# Recognition of a phosphoadenosine phosphosulfate reductase by a minibinder

The target is phosphoadenosine phosphosulfate reductase from Erysipelotrichales.

Target sequence: MDNETLLFDRIEMIKLVINKYGEENFYISFSGGKDSTVLHYLMDEALPNNKIERVFINTGLEFVDIVKFVKSFCQNDDRFVIINNERNIKLSLEEYGYPFKSKMHSKKVSEYQRNGLTMSPRNYLNGTKSDGTGSLFKCPNCLKYQFTCENDLKISEKCCELFKKQNFHKYEKQTTRKIPITGVRMSEGGSRANHHECVIYDKKRNIKVFNPLNPVTDDWMDWYIKQRDIELCKLYYPPFNFERTGCKGCPFAIKLKEQLDVMEELLPAERKQCEYIWKPVYDEYRRIGYRKMSEGKDRHEEKIQSNI

Starting binder: MTLEERVAEAERKAAEIARLAMTGNLPMLERMIDLFQEGYRLLPSPAHKRELMRILRASVRELKRRAQ

Predicted starting complex, target first:
Amino acid sequence: MDNETLLFDRIEMIKLVINKYGEENFYISFSGGKDSTVLHYLMDEALPNNKIERVFINTGLEFVDIVKFVKSFCQNDDRFVIINNERNIKLSLEEYGYPFKSKMHSKKVSEYQRNGLTMSPRNYLNGTKSDGTGSLFKCPNCLKYQFTCENDLKISEKCCELFKKQNFHKYEKQTTRKIPITGVRMSEGGSRANHHECVIYDKKRNIKVFNPLNPVTDDWMDWYIKQRDIELCKLYYPPFNFERTGCKGCPFAIKLKEQLDVMEELLPAERKQCEYIWKPVYDEYRRIGYRKMSEGKDRHEEKIQSNI
Amino acid sequence: MTLEERVAEAERKAAEIARLAMTGNLPMLERMIDLFQEGYRLLPSPAHKRELMRILRASVRELKRRAQ
């Protein structure tokens, strides 16, 4: 499907879903990242006079330039809503546990720490499903020590729930707008992108979330940004060149070391904040050499010369 | 804006980046990067863009050295 045909298809899907369920019941989950920025403009292209609110959760883990970018929209568009997280980040992480590696990994370690080697963490360790067949999602050998008493770090998947999802739920309770529209995409898109599974239903078959960008690829995103002359947050451009702008220094980031190196050079105050916020995780990553981090650490001149 | 005007404006921004580095005022790093991005957009060729990047990196090192 070519780019113009997919655009038309996405616009028609937006019109159908919004009209079917009522515009007043929706809000846009706006992170200030690439996907949510495109979503904002695509929604206005599809429905030029829409009053759908764009809701940003200021978690306290956002890059400063993301917050500034969101505020720049607020100046001229009263549909943008900023909600400030009231939870203390460090106290919450200490109480509920730190993210480590991935949401799935953190969930399995958390279950082990609370309840021992029940079926779920045991299957994750062994790479098996509940029926005994092989699983694609297994614990890396270098992290299996976290399912023993040798691990002192409290780990959980709760970070996003506590700082982001709960604040969206508070907004939903206080408004008619119960249905998030998000920029979530099926990874890569590819052949699966031609399946238009952009509406997700809850157990009672009510609409739970609408993801109009679900089938689009990175190439389509780049095409649309160029075709509409869309300006993204400054972090996506030289000298930063970030590919993703989730929570700063997030332990789930596959390219965490690369992000931290850029921050050391260009955002030193925020790099220092990351070291404070995530210290127990970063210490452990360095101890075991995970995410390219090490106790000898520090960037070398080769990384500085790798510019663009 | 003509090519010559764009290059001249980017050169003025590069000079200001270097001037701000000499202050040793670490908060100026944000302004230096803003000037860089403004100039980078003006420049038509990869060679000019590489030179502006070199100037930024040198200026960031100098700013940090003086801020110590």

Every structure and effect on binding described here comes from computation, not experiment.

## I33M/F36L

In the binder's second helix, Ile33 packs against the target's Pro239, Phe240 and Leu266, and Phe36 against its Pro238 and Pro239. The I33M/F36L mutant's affinity probably sinks far below that of the parent sequence. No reliable binding mode emerges. Both replacements are hydrophobic, so shape may matter here, although neither change can be blamed alone.

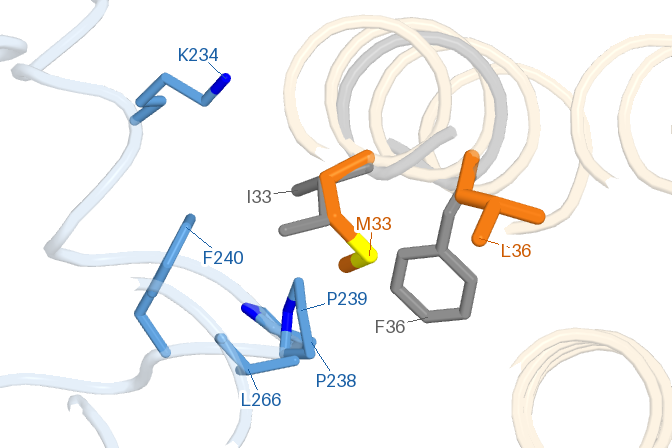
I33M/F36L laid onto the parent's pose near target Pro238, Pro239, Phe240 and Leu266, with old side chains gray, new ones orange and target residues blue. The close-ups each come from a single predicted structure, whose polar contacts are dashed; only those that persist from model to model count as bonds in the text.

## M53F

Met53, in the binder's third helix, rests on target Pro239. With M53F, predicted affinity decreases. Phenylalanine touches the same proline and gains no other partner; a rigid ring perhaps fits less comfortably than flexible methionine.

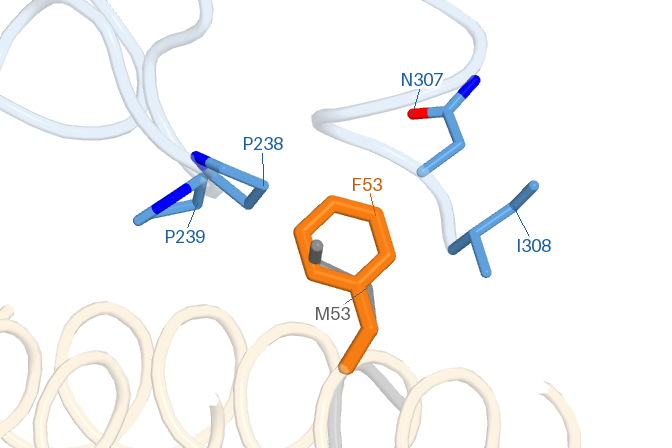
M53F with target Pro238, Pro239, Asn307 and Ile308.

## R41I

Binder Arg41, in the second helix, forms a salt bridge with target Glu231. The model suggests that R41I leaves affinity much lower than before. The complex cannot be placed with confidence. Isoleucine cannot pair with a carboxylate, but one lost bridge may not explain so large an effect.

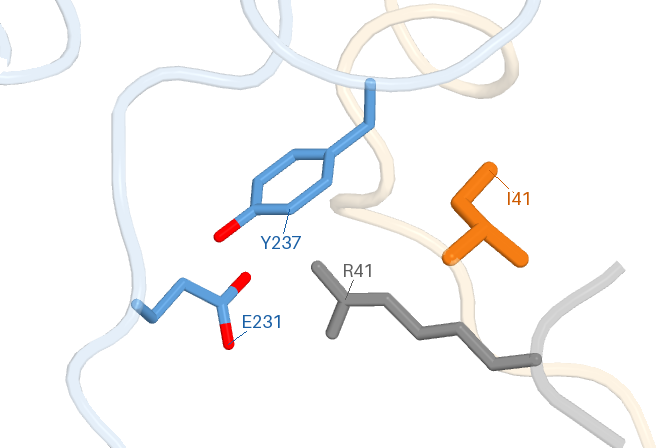
R41I superimposed on the parent's pose, near target Glu231 and Tyr237.

## Q37Y/Y40W

Binder Gln37 hydrogen-bonds to the target backbone at Lys234 and Pro238 and packs against Lys234 and Pro239. One turn along, Tyr40 lies on Pro238. In the Q37Y/Y40W mutant, predicted recognition is about equal to that of the parent sequence. Tyr37 meets target Tyr237, while Trp40 keeps the proline contact. Aromatic packing may offset the lost hydrogen bonds. Neither change is retained.

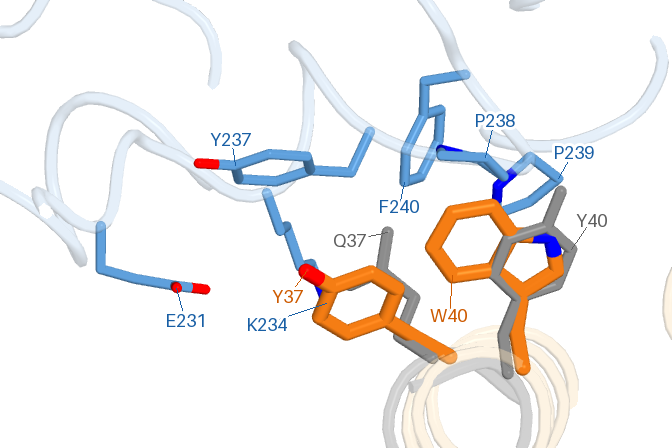
Q37Y/Y40W with target Lys234, Tyr237, Pro238 and Pro239.

## I33F

This change puts a ring in place of binder Ile33, which contacts target Pro239, Phe240 and Leu266. One would expect the mutant to bind far more weakly than the parent sequence. Its placement is uncertain, and a plausible inference is that the site accommodates compact, branched isoleucine better than an aromatic group.

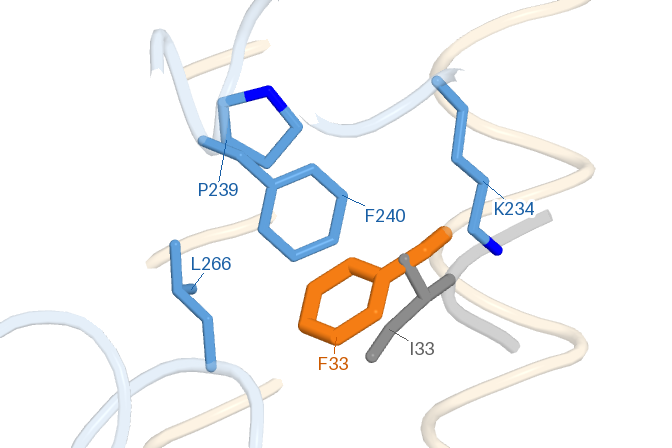
I33F with target Lys234, Pro239, Phe240 and Leu266.

## L29N/F36Y

Leu29, in the binder's second helix, touches target Leu266 and Pro268, while Phe36 covers Pro238 and Pro239. The L29N/F36Y mutant's affinity probably falls well below the parent's. No dependable pose is found. Both changes bring polar groups to nonpolar contacts, where shedding water could be costly, but their effects cannot be separated.

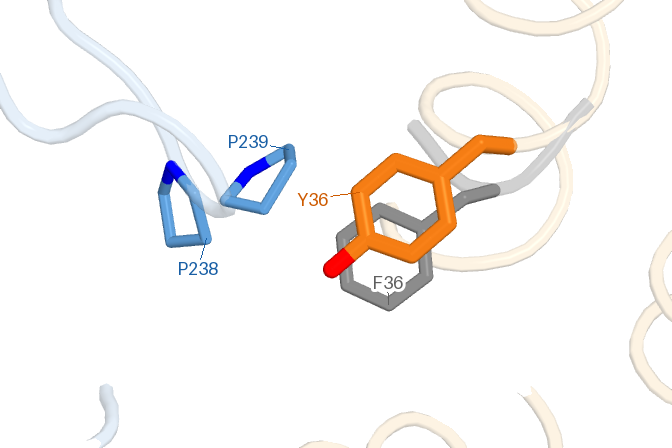
The F36Y change, laid onto the parent's pose beside target Pro238 and Pro239.

## L56F

Leu56, in the binder's third helix, packs against target Pro239. With L56F, computed affinity increases. Phe56 reaches both Pro239 and Leu266 of the target, while binder Ile33 gives up its Pro239 contact. The larger ring probably spans the two hydrophobic residues as leucine does not. This mutant becomes the parent sequence.

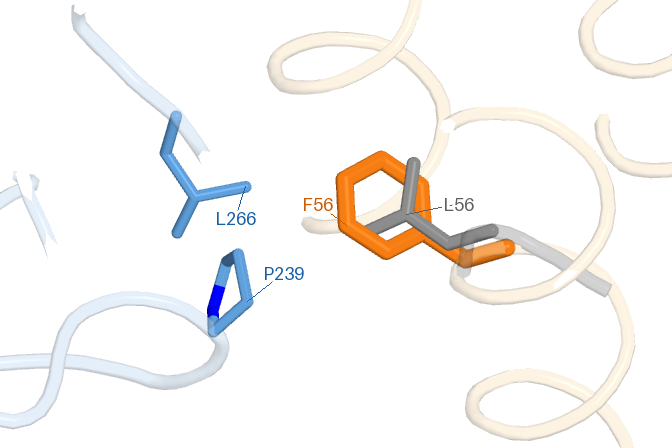
L56F with target Pro239 and Leu266.

## I33Y

Binder Ile33 now touches target Phe240 and Leu266. The model suggests that I33Y lowers affinity sharply. Tyr33 hydrogen-bonds to target Asp65 and packs against Lys234, Phe240 and Leu267, but leaves Leu266, and binder Gln37 loses its hold on Pro239. As with phenylalanine, the ring seems to disturb the fit, and new contacts do not compensate.

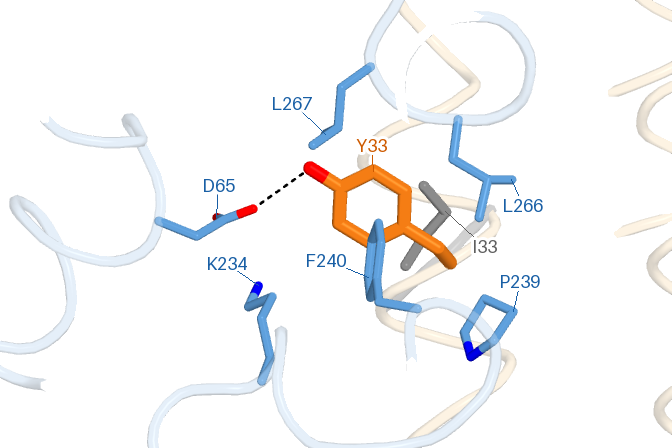
I33Y with target Asp65, Lys234, Phe240, Leu266 and Leu267.

## Q37T

Binder Gln37 reaches the target backbone at Lys234 and Pro238. In the Q37T mutant, modelled recognition is poorer than in the parent sequence. Threonine only grazes target Pro238 and Pro239, although binder Ile33 regains Pro239. It is probably too short to supply either glutamine's hydrogen bonds or the alternative packing seen with tyrosine.

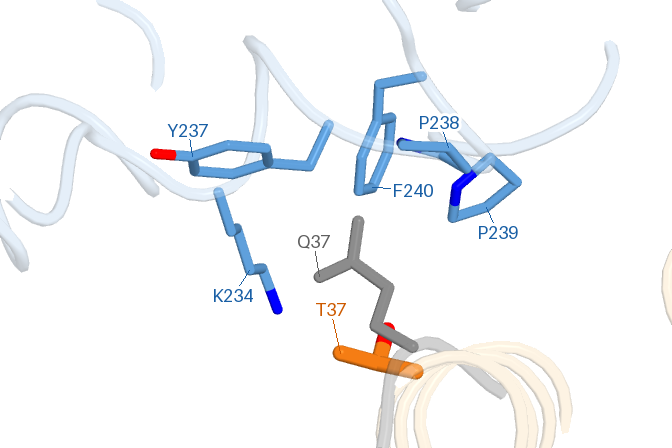
Q37T with target Lys234, Tyr237, Pro238 and Pro239.

## L29V/P46H

Binder Leu29 spans target Leu266 and Pro268; Pro46, in the third helix, has no persistent partner on the target. One would expect L29V/P46H to bind more weakly than the parent sequence. Val29 keeps only Pro268, and His46 makes no lasting contact. Valine's shorter reach is a possible cause, though the proline change may contribute.

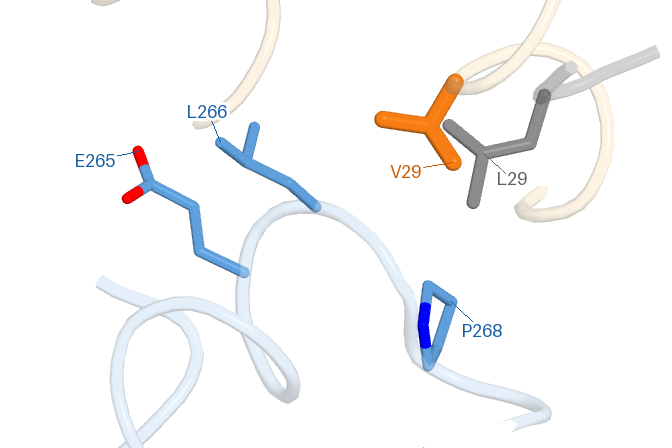
The L29V change with target Glu265, Leu266 and Pro268.

## L29F/R50M

Here binder Leu29, against target Leu266 and Pro268, changes together with Arg50, a third-helix residue without steady target contact. The L29F/R50M mutant's affinity probably drops far below the parent's. Phe29 keeps only Leu266, Met50 finds no partner, and binder Lys64 loses its hydrogen bond to the backbone of target Glu264. The ring may unsettle this edge of the interface, but an effect of R50M cannot be excluded.

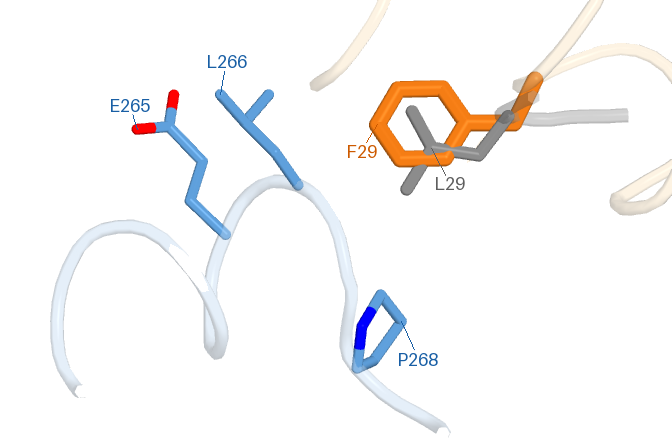
The L29F change with target Glu265, Leu266 and Pro268.

## K64F

Lys64, late in the binder's third helix, hydrogen-bonds to the backbone of target Glu264 and Glu265 and packs against the latter. With K64F, predicted affinity roughly matches the parent's. Phe64 lies on target Pro268 instead, and binder Ile33 recovers Pro239. Nonpolar contact apparently substitutes for the polar bonds, and the parent sequence is kept.

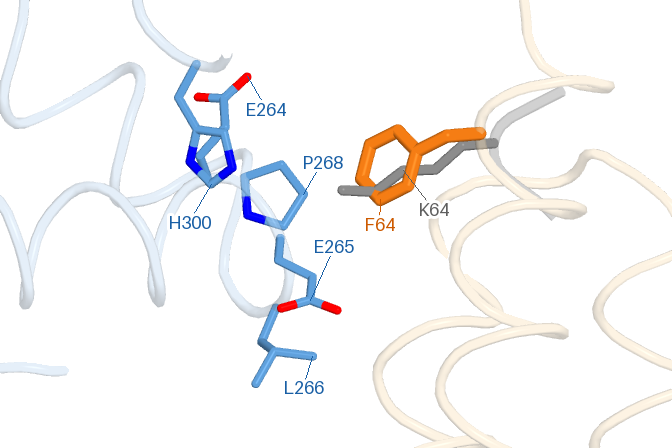
K64F with target Glu264, Glu265 and Pro268.

## F36W/F56N

Binder Phe36 and Phe56 both touch target Pro239, the first also reaching Pro238 and the second Leu266. The model suggests that F36W/F56N leaves affinity far lower. No convincing complex forms in the prediction. Tryptophan could crowd the prolines, and small, polar asparagine could leave hydrophobic surface uncovered; either might be responsible.

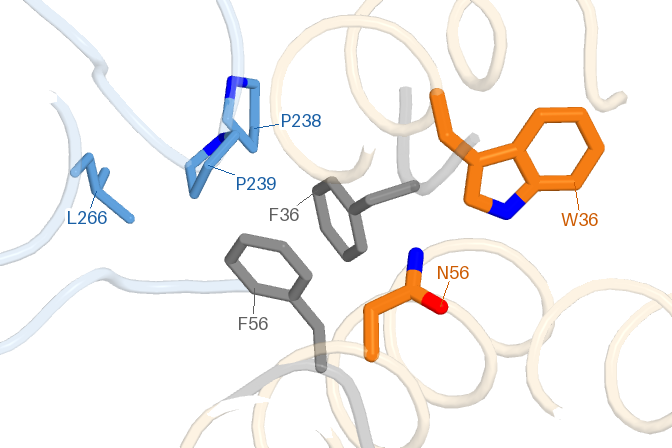
F36W/F56N superimposed on the parent's pose, with target Pro238, Pro239 and Leu266.

## E30Y/D34N

In the binder's second helix, Glu30 pairs with target Lys68 but sits near the like-charged Asp65, and Asp34 pairs with target Lys234. In the E30Y/D34N mutant, computed recognition is about equal to the parent's. Tyr30 has no stable target contact, while Asn34 hydrogen-bonds to Lys234. Relief of repulsion and the neutral hydrogen bond may balance the lost salt bridges. The changes are not carried forward.

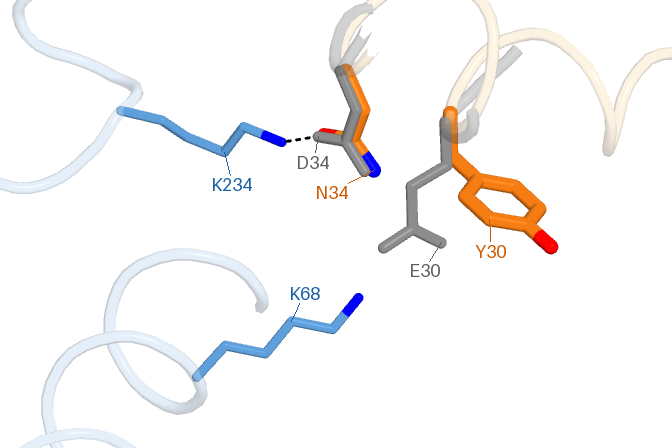
E30Y/D34N with target Lys68 and Lys234.

## Q37D/R41H

Binder Gln37 bonds to the target backbone, and Arg41 pairs with target Glu231. One would expect Q37D/R41H to bind much more weakly than the parent sequence. The binding mode is unresolved. Aspartate is short and lacks glutamine's hydrogen-bond donor, while histidine is shorter than arginine and usually neutral. Other single changes at each position also lower predicted affinity, so both may contribute.

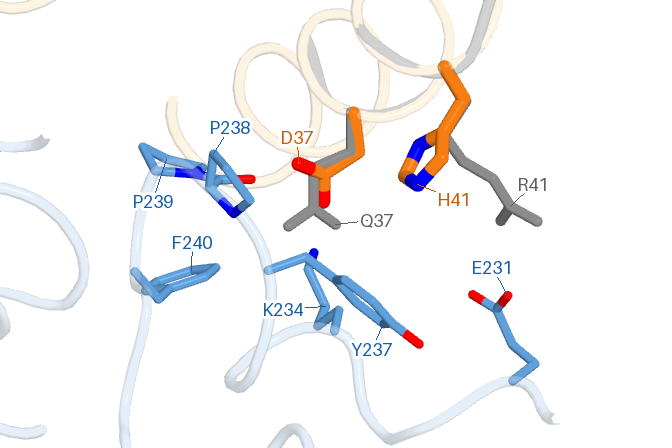
Q37D/R41H laid onto the parent's pose, with target Glu231, Lys234, Pro238 and Pro239.

## P44R/I55E

Neither Pro44, in a binder loop, nor Ile55, in the third helix, makes steady contact with the target. The P44R/I55E mutant's affinity probably rises above the parent's. The new residues make no lasting target contact either. Binder Ile33 regains target Pro239, while Arg41 loses its bridge to target Glu231, so that bridge appears dispensable here. The contacts do not explain the gain, which may be indirect and cannot be assigned to one change. Both are retained.

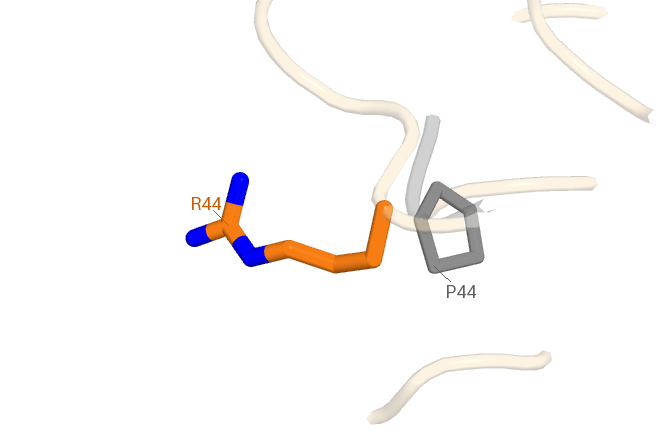
The P44R change, with no target residue close enough to be drawn.

## The resulting design

The best design is P44R/I55E/L56F, predicted to bind far better than the starting binder. Its confidently modelled interface also includes a salt bridge from binder Arg57 to target Glu265.

Final binder: MTLEERVAEAERKAAEIARLAMTGNLPMLERMIDLFQEGYRLLRSPAHKRELMREFRASVRELKRRAQ

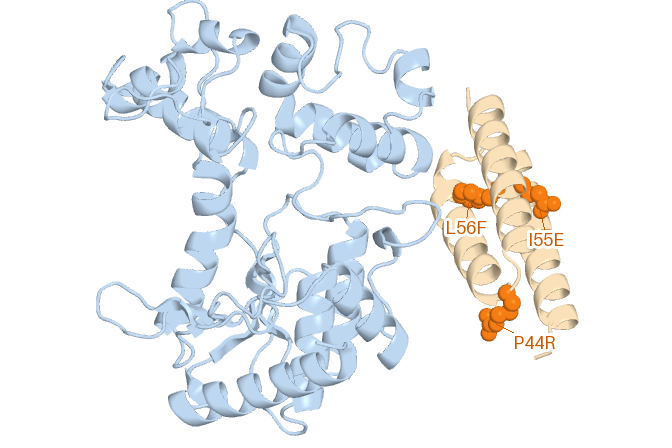
The final complex, with the target pale blue, the binder pale orange and the side chains that differ from the start as orange spheres.

## What the target asks of a binder

The predictions favor closely fitted hydrophobic cover for the target's Pro238, Pro239, Phe240, Leu266 and Pro268. On the binder, this means isoleucine at 33, methionine at 53 and phenylalanine at 56, where the ring spans Pro239 and Leu266. Leucine at 29 and phenylalanine at 36 are also favored, although both were varied only alongside other changes.

Around this core, binder position 37 seems to need a long side chain, such as glutamine reaching the target backbone. Arginine is preferred at 41, even though its salt bridge can lapse, and the pair Arg44 and Glu55 helps without steady target contact. The polar rim is more permissive, with E30Y/D34N, Q37Y/Y40W and K64F each about neutral.

The predictions argue against aromatic rings at binder position 33, phenylalanine at 53, short residues at 37 and isoleucine at 41. Polar replacements within the hydrophobic core are also suspect, though they appear only in double mutants.